Supplementary note: sequential edits of a nanobody against a sigma-70 region 2 domain

The target was an RNA polymerase sigma-70 region 2 domain-containing protein from unclassified Streptomyces; the sequence used may be one domain of it.

Target sequence: MSSLTPDHAEARAQLELVFSKTYDLVLLTLTRLTAGDHAKAADLAEKVFVAAGHEYAHRTPGQWATWLRKTAGRVYDEDFLESCGVQP

Starting nanobody, numbered sequentially along the chain shown: DVQLVESGGGSVQAGGSLRLSCAASGKSISDYIMGWFRQAPGKEREGVAAGSSYYDFTYYADSVKGRFTVSLDNAENTVYLQMNSLKPEDTALYYCAARPLGRPVSGGIDEFFYWGQGTQVTVSS

The two are predicted to dock like this:
Amino acid sequence: MSSLTPDHAEARAQLELVFSKTYDLVLLTLTRLTAGDHAKAADLAEKVFVAAGHEYAHRTPGQWATWLRKTAGRVYDEDFLESCGVQP
Amino acid sequence: DVQLVESGGGSVQAGGSLRLSCAASGKSISDYIMGWFRQAPGKEREGVAAGSSYYDFTYYADSVKGRFTVSLDNAENTVYLQMNSLKPEDTALYYCAARPLGRPVSGGIDEFFYWGQGTQVTVSS
Repeated sequence: MSSLTPDHAEARAQLELVFSKTYDLVLLTLTRLTAGDHAKAADLAEKVFVAAGHEYAHRTPGQWATWLRKTAGRVYDEDFLESCGVQP
Repeated sequence: DVQLVESGGGSVQAGGSLRLSCAASGKSISDYIMGWFRQAPGKEREGVAAGSSYYDFTYYADSVKGRFTVSLDNAENTVYLQMNSLKPEDTALYYCAARPLGRPVSGGIDEFFYWGQGTQVTVSS
């Protein structure tokens, strides 16, 4: 019996739950920062989760939410700087 | 409130160098994105460089990359702009500015950045 499936399914479900629960938080945060520009908020949210995909630190769900909220601020601030004509 | 005072401007021949300083008081520069902007007569103000010791990044306009370097000294609460290989088109009034981290935008909230009075840079050919 492949009983490893319950452990792997739980780990996958925890990962998916963290991102599904935090996606709305990230999008809400960016919608507020962009003053209701939903298209821009969605574009910036994609950048946040791209950055999350490169982050391999082990974090609890609460630590991920904190990191994602801070990263939304960083992504927003970097987008503002690019609008000022400066690049990384 | 953070107060910003620029210094280090002056006149220099093309190819020369200048180092601008922006002394901050009232708040730590680590609470802000610090930026350098410039405005030549008859032109709109444009971004030159920016940095954050909190986010640990630096940004530059394409026209100054490789020639200008922004640096932040948290201990002295001062931001620098090292300008090398200066060209006549770099002639402008240079401003230091501060933007609080992660502030909401509401049609103009970003325009509440704190600004210095500016320091003149003149590059003659």

Every structure and every outcome below was computed by a structure prediction model, and none has been tested by experiment.

The first mutant carried A50T and Y59D, both in CDR2, with the starting nanobody as the template. The two edits together were predicted to make it bind the target much worse, and the template was kept. In the template, A50 lay against target residue L81, while Y59 hydrogen-bonded to target E78 and covered L81, V86, Q87 and P88. The model found no reliable placement for the mutant. A likely reason is that D59 put a small acid beside the acidic E78 in place of a broad aromatic ring, though the pair leaves the share of each edit open.

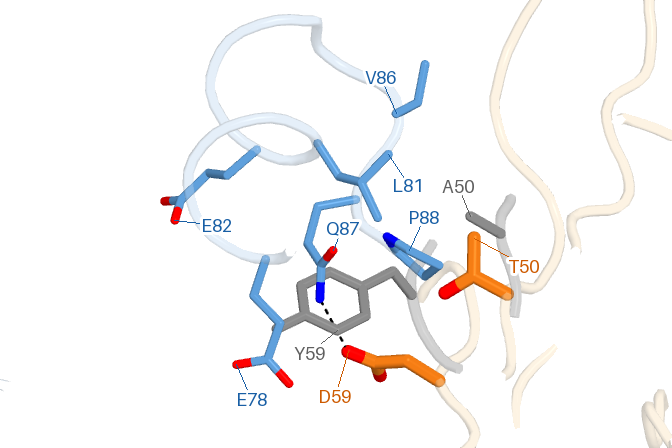
Close-up of Y59D and A50T, with the old side chains in gray, the new ones in orange and target residues E78, L81, E82, V86, Q87 and P88 in blue. The close-ups each come from a single predicted structure, whose polar contacts are dashed; a bond that most other predictions lack is treated as absent in the text.

The next mutant carried R99V, in CDR3. In terms of predicted binding, this edit was a plain step backward from the template, which stayed unchanged. R99 had formed a salt bridge with target D77 and had rested on target F80. With valine the complex was no longer placed with confidence. Valine has no charge to offer an aspartate, so the lost salt bridge probably explains the result.

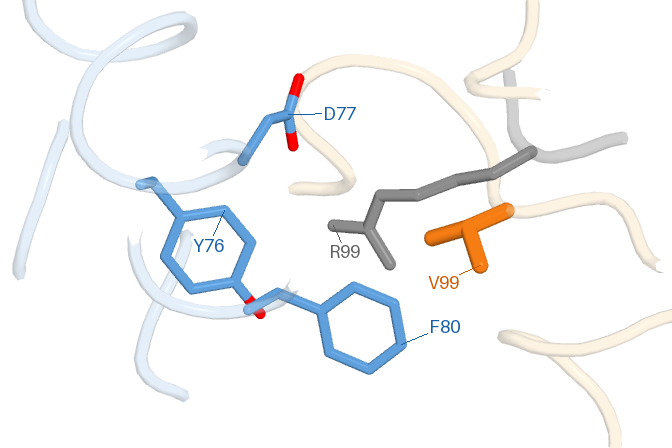
Close-up of R99V, with target residues Y76, D77 and F80.

I33F, in CDR1, enlarged a side chain that faced the target's helix. The complex between the target and the I33F mutant was predicted to bind far less tightly than the template, and the edit was dropped. I33 had touched target residues D77 and L81, and the phenylalanine mutant had no dependable pose. Both side chains are hydrophobic, so the extra bulk of the ring is the more probable problem.

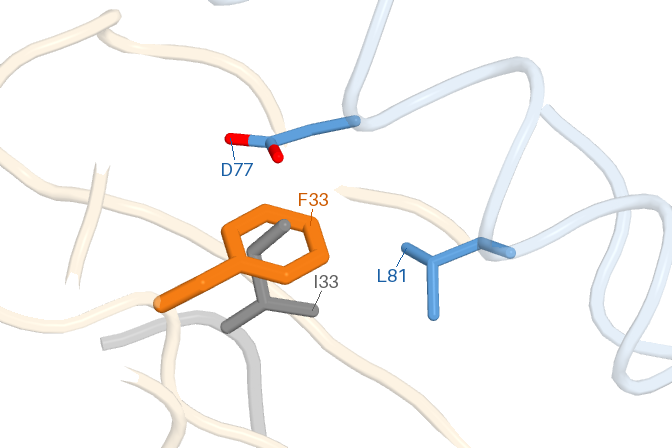
Close-up of I33F, with target residues D77 and L81.

Y55G, in CDR2, removed a whole aromatic side chain. It made predicted binding much weaker, and the template was retained. Y55 had lain across target residues G73, R74 and D77 and had hydrogen-bonded to D77. Glycine has no side chain with which to do either, which may be why the model could not settle on a pose.

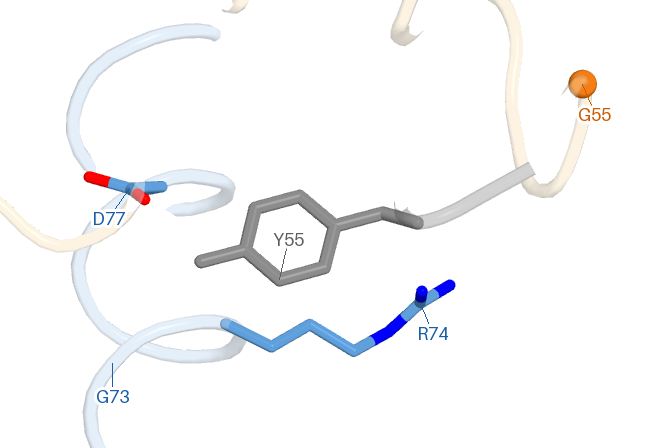
Close-up of Y55G, laid onto the pose of the earlier design, with target residues G73, R74 and D77.

The following mutant combined F57P, in CDR2, with L101I, in CDR3. In the presence of both edits, predicted binding to the target appeared unaffected, and the template was not replaced. F57 had contacted target residues R74, E78 and L81, whereas P57 only grazed target P88. Residue 101 stayed at the margin near target D77 before and after. The contacts do not explain why so much lost surface at position 57 had no visible cost.

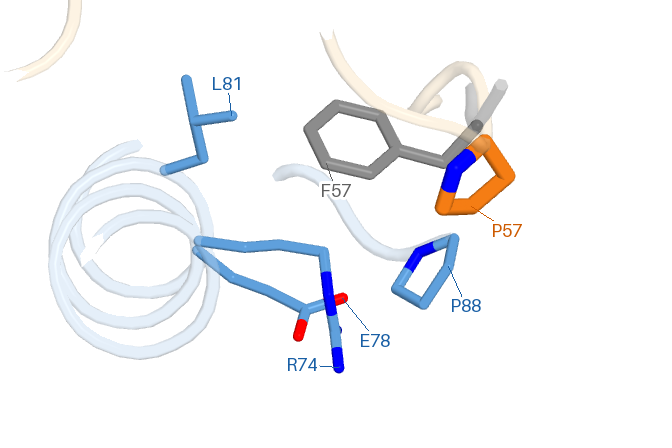
Close-up of F57P, with target residues R74, E78, L81 and P88.

G102N, in CDR3, gave a bare loop position a small polar side chain. It was predicted to make the nanobody bind the target better, and N102 was carried forward into the new template. The contacts do not account for this: the backbone of G102 had hydrogen-bonded to target D77, and N102 showed no lasting contact with the target in this model.

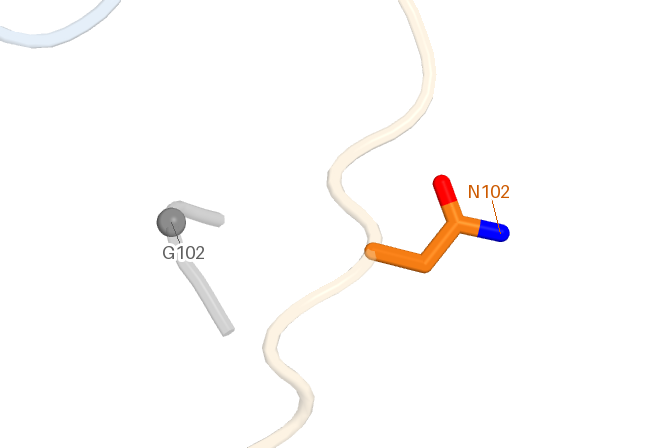
Close-up of G102N, with the old binder laid onto the new pose.

D110N and E111D, neighbors in CDR3, were then tried together. In terms of predicted binding, the pair was a large step backward from the template, which was kept. D110 had hydrogen-bonded to target Y76 and rested on it, and E111 had sat at the fringe near target F80; neither replacement held a steady contact. Y55 also lost a hydrogen bond to the backbone of target R74, although the backbone of N102 now reached target D77. Loss of the contact with Y76 may have contributed, but the edits were not separated.

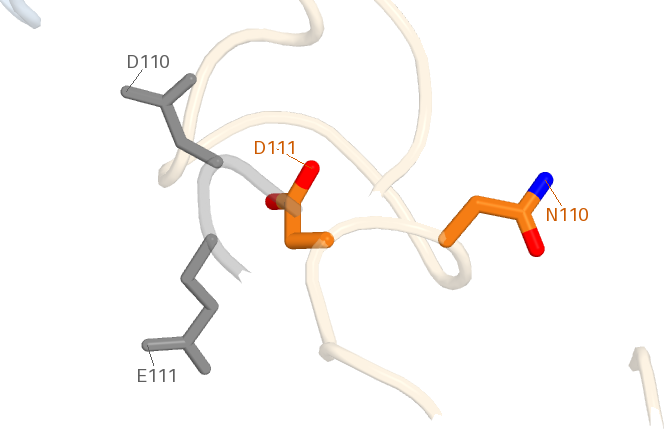
Close-up of D110N and E111D, with the old binder laid onto the new pose.

V105G and F112Q, also in CDR3, made up the next mutant. Its complex with the target was predicted to bind more tightly than the template, and both edits were carried forward. V105 had made no steady contact, whereas the backbone of G105 hydrogen-bonded to the backbone of target L33 and to target Y76. Q112 kept contact with target F80 but gave up L81 and C84, which F112 had covered. The side chain of N102 now hydrogen-bonded to the backbone of target G73, and its backbone bonded to target D77. Y54 and Y55 lost contacts with target K70, and Y55 also left G73. The added hydrogen bonds may have outweighed the lost surface, but neither edit can be credited alone.

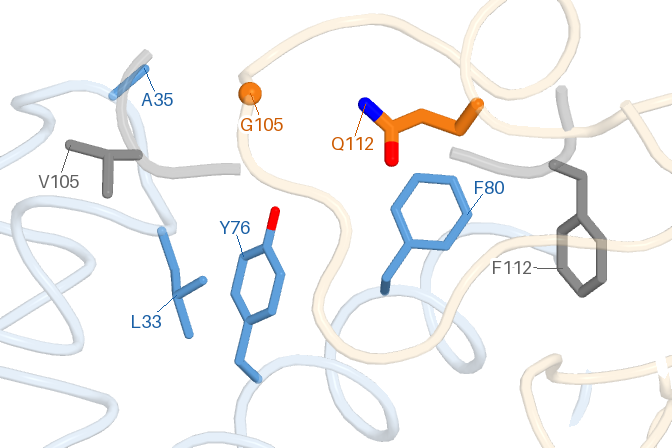
Close-up of F112Q and V105G, with the old binder laid onto the new pose and target residues L33, A35, Y76 and F80.

Y59G, in CDR2, was paired with F113G, at the end of CDR3. The two edits made predicted binding much weaker, and the template stood. Y59 had hydrogen-bonded to target E78 and covered L81, V86, Q87 and P88; G59 came only marginally near the last three. F113 had rested on target F80 and C84, and G113 held no steady contact. I109 also lost its contact with target C84. Removing two aromatic rings probably stripped away too much hydrophobic contact.

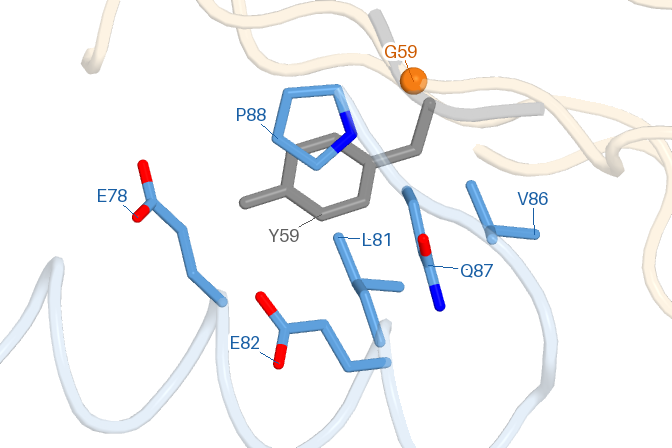
Close-up of Y59G, with target residues E78, L81, E82, V86, Q87 and P88.

F57W, in CDR2, was combined with I109A, in CDR3. In the presence of both edits, predicted binding to the target appeared enhanced, and both entered the new template. F57 had rested on target residues E78 and L81; W57 kept both contacts and added a hydrogen bond to E78. A109 made only slight contact with target F80 and C84, where I109 had pressed on C84. Y59 lost its hydrogen bond to E78, and F113 its contact with C84. The new bond from tryptophan, a large aromatic that can also hydrogen-bond, may have helped, but the contribution of I109A is unknown.

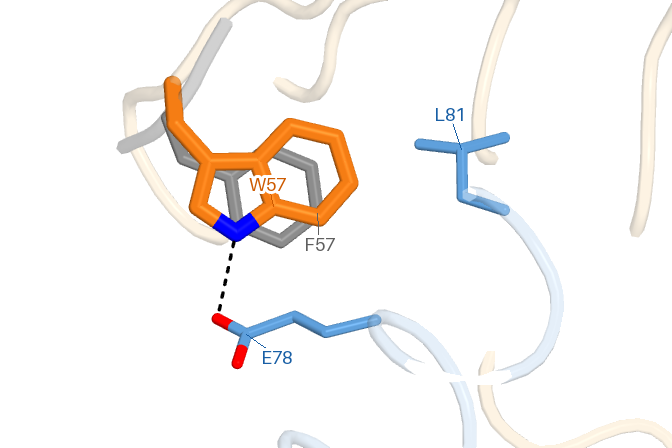
Close-up of F57W, with target residues E78 and L81.

N102M and G105V, both in CDR3, came next. Together they were predicted to make the nanobody bind the target much worse, and the template was kept. In this template, N102 touched target G73, hydrogen-bonded to its backbone, and bonded to target D77 through both backbone and side chain. M102 kept the touch on G73 and the backbone bond to D77 only. V105 retained the backbone bonds to target L33 and Y76 and added contact with T34 and Y76. Y54, K65 and F113 also gained contacts, with target K70, Q87 and C84. Methionine cannot replace asparagine's polar side-chain bonds, a plausible cause, although G105V was not tested apart from it.

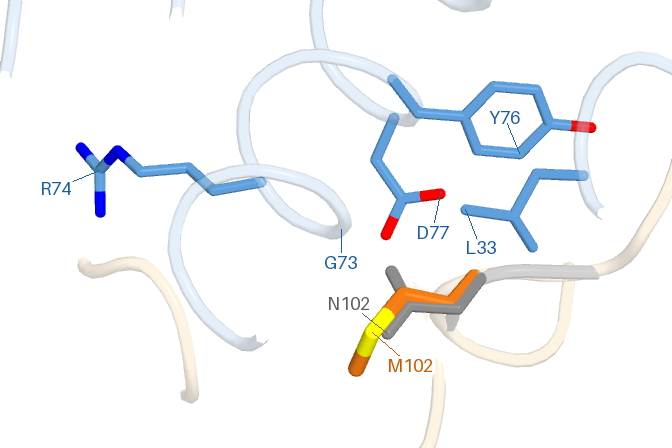
Close-up of N102M, with target residues L33, G73, R74, Y76 and D77.

Y59W, in CDR2, and R99W, in CDR3, each introduced a tryptophan. In terms of predicted binding, the pair was a large step backward from the template, which did not change. Y59 had covered target residues E78, L81, V86, Q87 and P88, and R99 had held its salt bridge with target D77 while resting on F80. The mutant had no trustworthy pose. Loss of the positive charge opposite D77 is a likely factor, while the effect of the larger ring at position 59 remains unresolved.

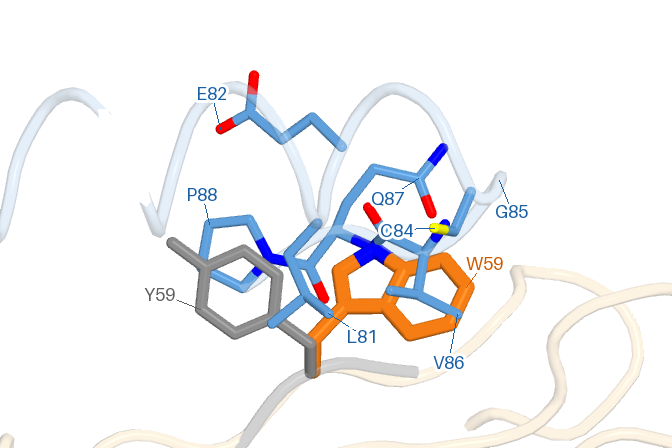
Close-up of Y59W, laid onto the pose of the earlier design, with target residues L81, E82, C84, G85, V86, Q87 and P88.

W57F, in CDR2, and N102G, in CDR3, together returned two positions to their starting residues. The complex with this mutant was predicted to bind less tightly than the template, and neither edit was kept. F57 still lay on target E78 and L81 but lost the hydrogen bond to E78. G102 kept only its backbone bond to target D77. Y54 gained contact with target K70, and Y55 gained contact with G73 and a hydrogen bond to its backbone. Fewer polar side-chain bonds may explain the drop, but this mutant alone does not divide it between the edits.

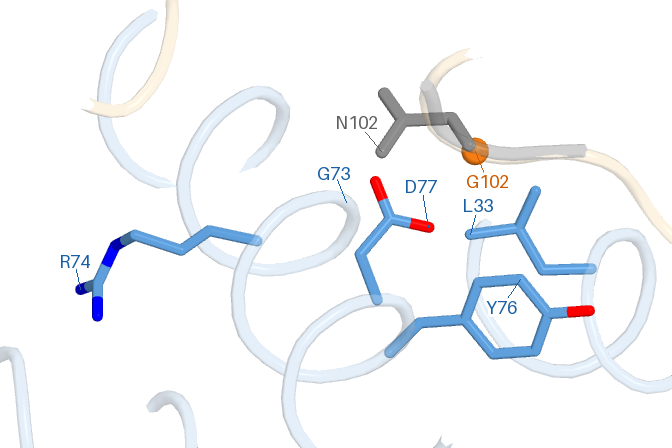
Close-up of N102G from the mutant that also carried W57F, with target residues L33, G73, R74, Y76 and D77.

N102G was then made by itself. It made predicted binding plainly weaker, and the template was retained. The backbone bond to target D77 survived, while the side-chain bonds to D77 and to the backbone of target G73 disappeared along with the contact on G73. Since nothing else was edited, the loss can be assigned to this position, and the missing polar side chain is the simplest explanation.

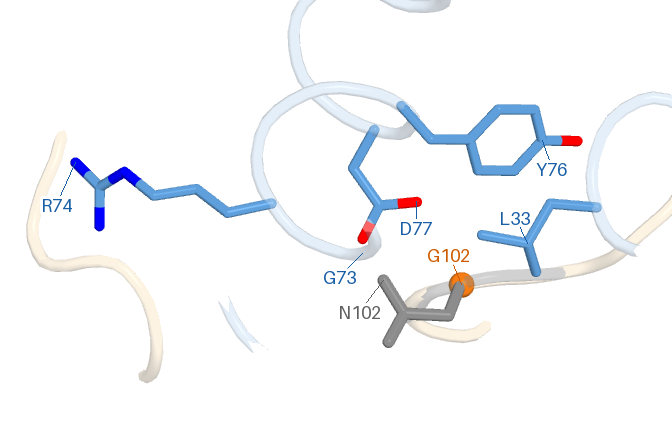
Close-up of N102G as a single edit, with target residues L33, G73, R74, Y76 and D77.

N102R placed a long, positively charged side chain at the same CDR3 position. In its presence, predicted binding to the target appeared greatly diminished, and the edit was not adopted. The contacts of N102 with target G73 and D77 had no reliable counterpart, because the mutant complex was not placed with confidence. A charge opposite to that of D77 did not rescue it, so the size of arginine may be the obstacle.

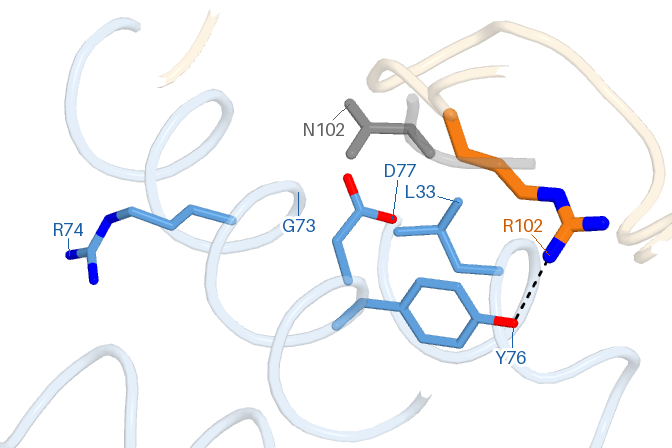
Close-up of N102R, with target residues L33, G73, R74, Y76 and D77.

N102G was next joined by R103L, its neighbor in CDR3. The pair was predicted to make the nanobody bind the target worse, and the template remained. G102 again kept only the backbone bond to target D77. Position 103 bonded to target Y76 through its backbone both before and after. The loss resembled that of N102G alone, so the missing asparagine side chain may be enough to explain it.

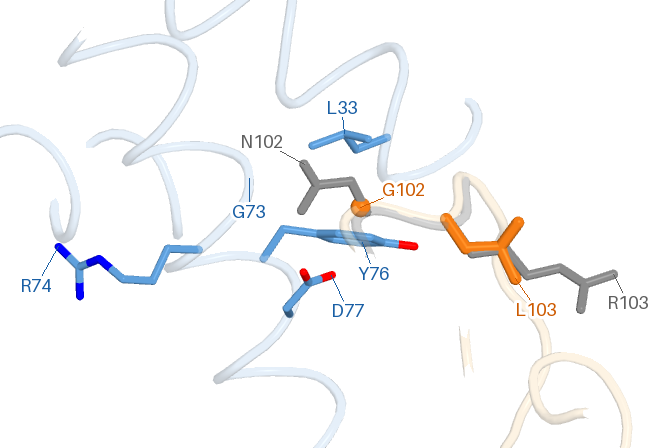
Close-up of N102G from the mutant that also carried R103L, with target residues L33, G73, R74, Y76 and D77.

Y55F, in CDR2, removed a single hydroxyl group. In terms of predicted binding, it was a large step backward from the template, which was kept. Y55 had rested on target R74 and D77 and hydrogen-bonded to D77; the mutant had no dependable pose. Phenylalanine keeps the ring but cannot form that bond, so the hydroxyl appears to matter.

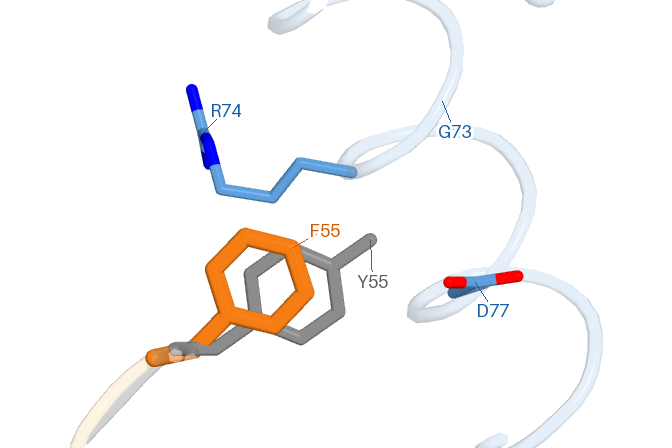
Close-up of Y55F, laid onto the pose of the earlier design, with target residues G73, R74 and D77.

Y55E and Y59I, both in CDR2, were tried together. The complex with this mutant was predicted to bind far less tightly than the template, and both edits were discarded. E55 still touched target R74 but placed a negative charge close to the negative D77. I59 reached only target L81 and V86, losing E78, Q87 and P88. W57 lost its hydrogen bond to E78, and Y60 its backbone bond to target Q87. New contacts from Y54, W57 and A109 to target K70, R74 and C84 did not compensate. Charge repulsion at D77 is a probable contributor.

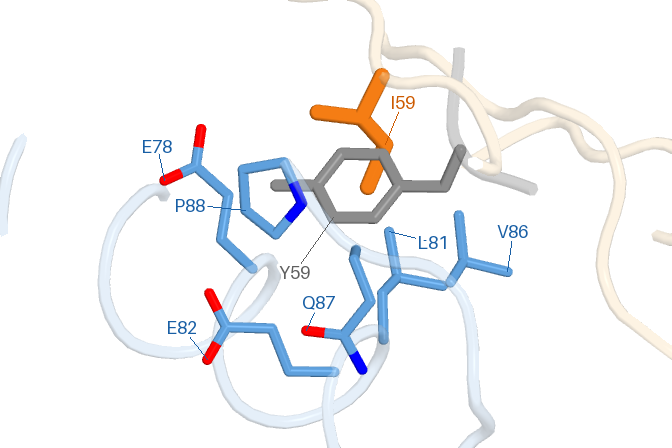
Close-up of Y59I, with target residues E78, L81, E82, V86, Q87 and P88.

Y55E was also paired with A109I, in CDR3. These edits made predicted binding much weaker, and the template was left as it was. E55 hydrogen-bonded to the backbone of target R74 yet again sat near D77 with a like charge. I109 regained contact with target C84, and Y54 touched target K70, but A50 lost L81 and W57 lost its bond to E78. Repulsion between E55 and D77 again offers a reasonable explanation, with the part played by A109I unresolved.

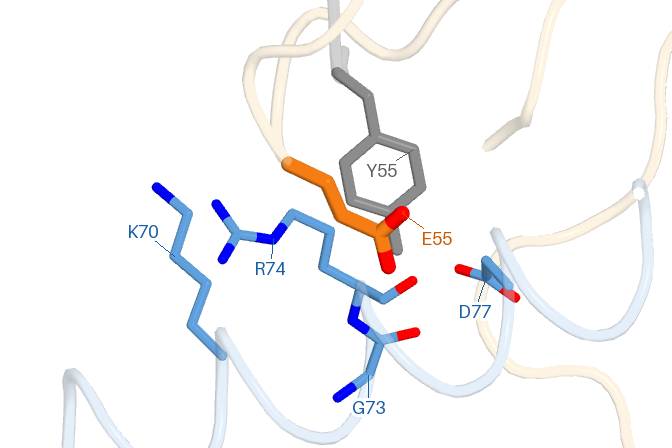
Close-up of Y55E, with target residues K70, G73, R74 and D77.

The best design overall was therefore the last template, which differed from the start by F57W, G102N, V105G, I109A and F112Q and was predicted to bind far better than it.

Final nanobody: DVQLVESGGGSVQAGGSLRLSCAASGKSISDYIMGWFRQAPGKEREGVAAGSSYYDWTYYADSVKGRFTVSLDNAENTVYLQMNSLKPEDTALYYCAARPLNRPGSGGADEQFYWGQGTQVTVSS

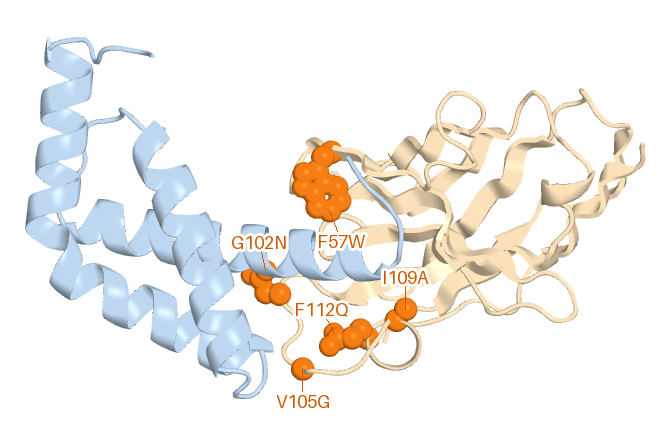
The whole final complex, with the target in pale blue, the binder in pale orange and the side chains that differ from the start as orange spheres.

Taken together, the predictions favor a binder that meets the target's acidic D77 with hydrogen bonds and a positive charge while covering the hydrophobic surface around L81. Position 55 called for tyrosine, with both its ring and its hydroxyl: glycine and phenylalanine each failed alone, and glutamate failed in two pairs. Position 99 favored arginine for its salt bridge with D77. Position 102 favored asparagine, small and polar, over glycine or the bulkier arginine; methionine also failed, but only beside G105V. Position 33 favored isoleucine over the larger phenylalanine.

Other lessons are less certain. Tyrosine at position 59 spanned E78, L81 and the tail residues V86 to P88, and aspartate, glycine, tryptophan and isoleucine all fared badly there, though always with a second edit. Tryptophan at position 57 could bond to E78, but it arrived with I109A, and the starting phenylalanine had given way to proline, beside L101I, at no predicted cost. Glycine at 105 and glutamine at 112 were favored only as a pair. The clearest things to avoid are an acid facing D77, loss of the polar groups that reach it, and extra bulk at positions 33 and 102.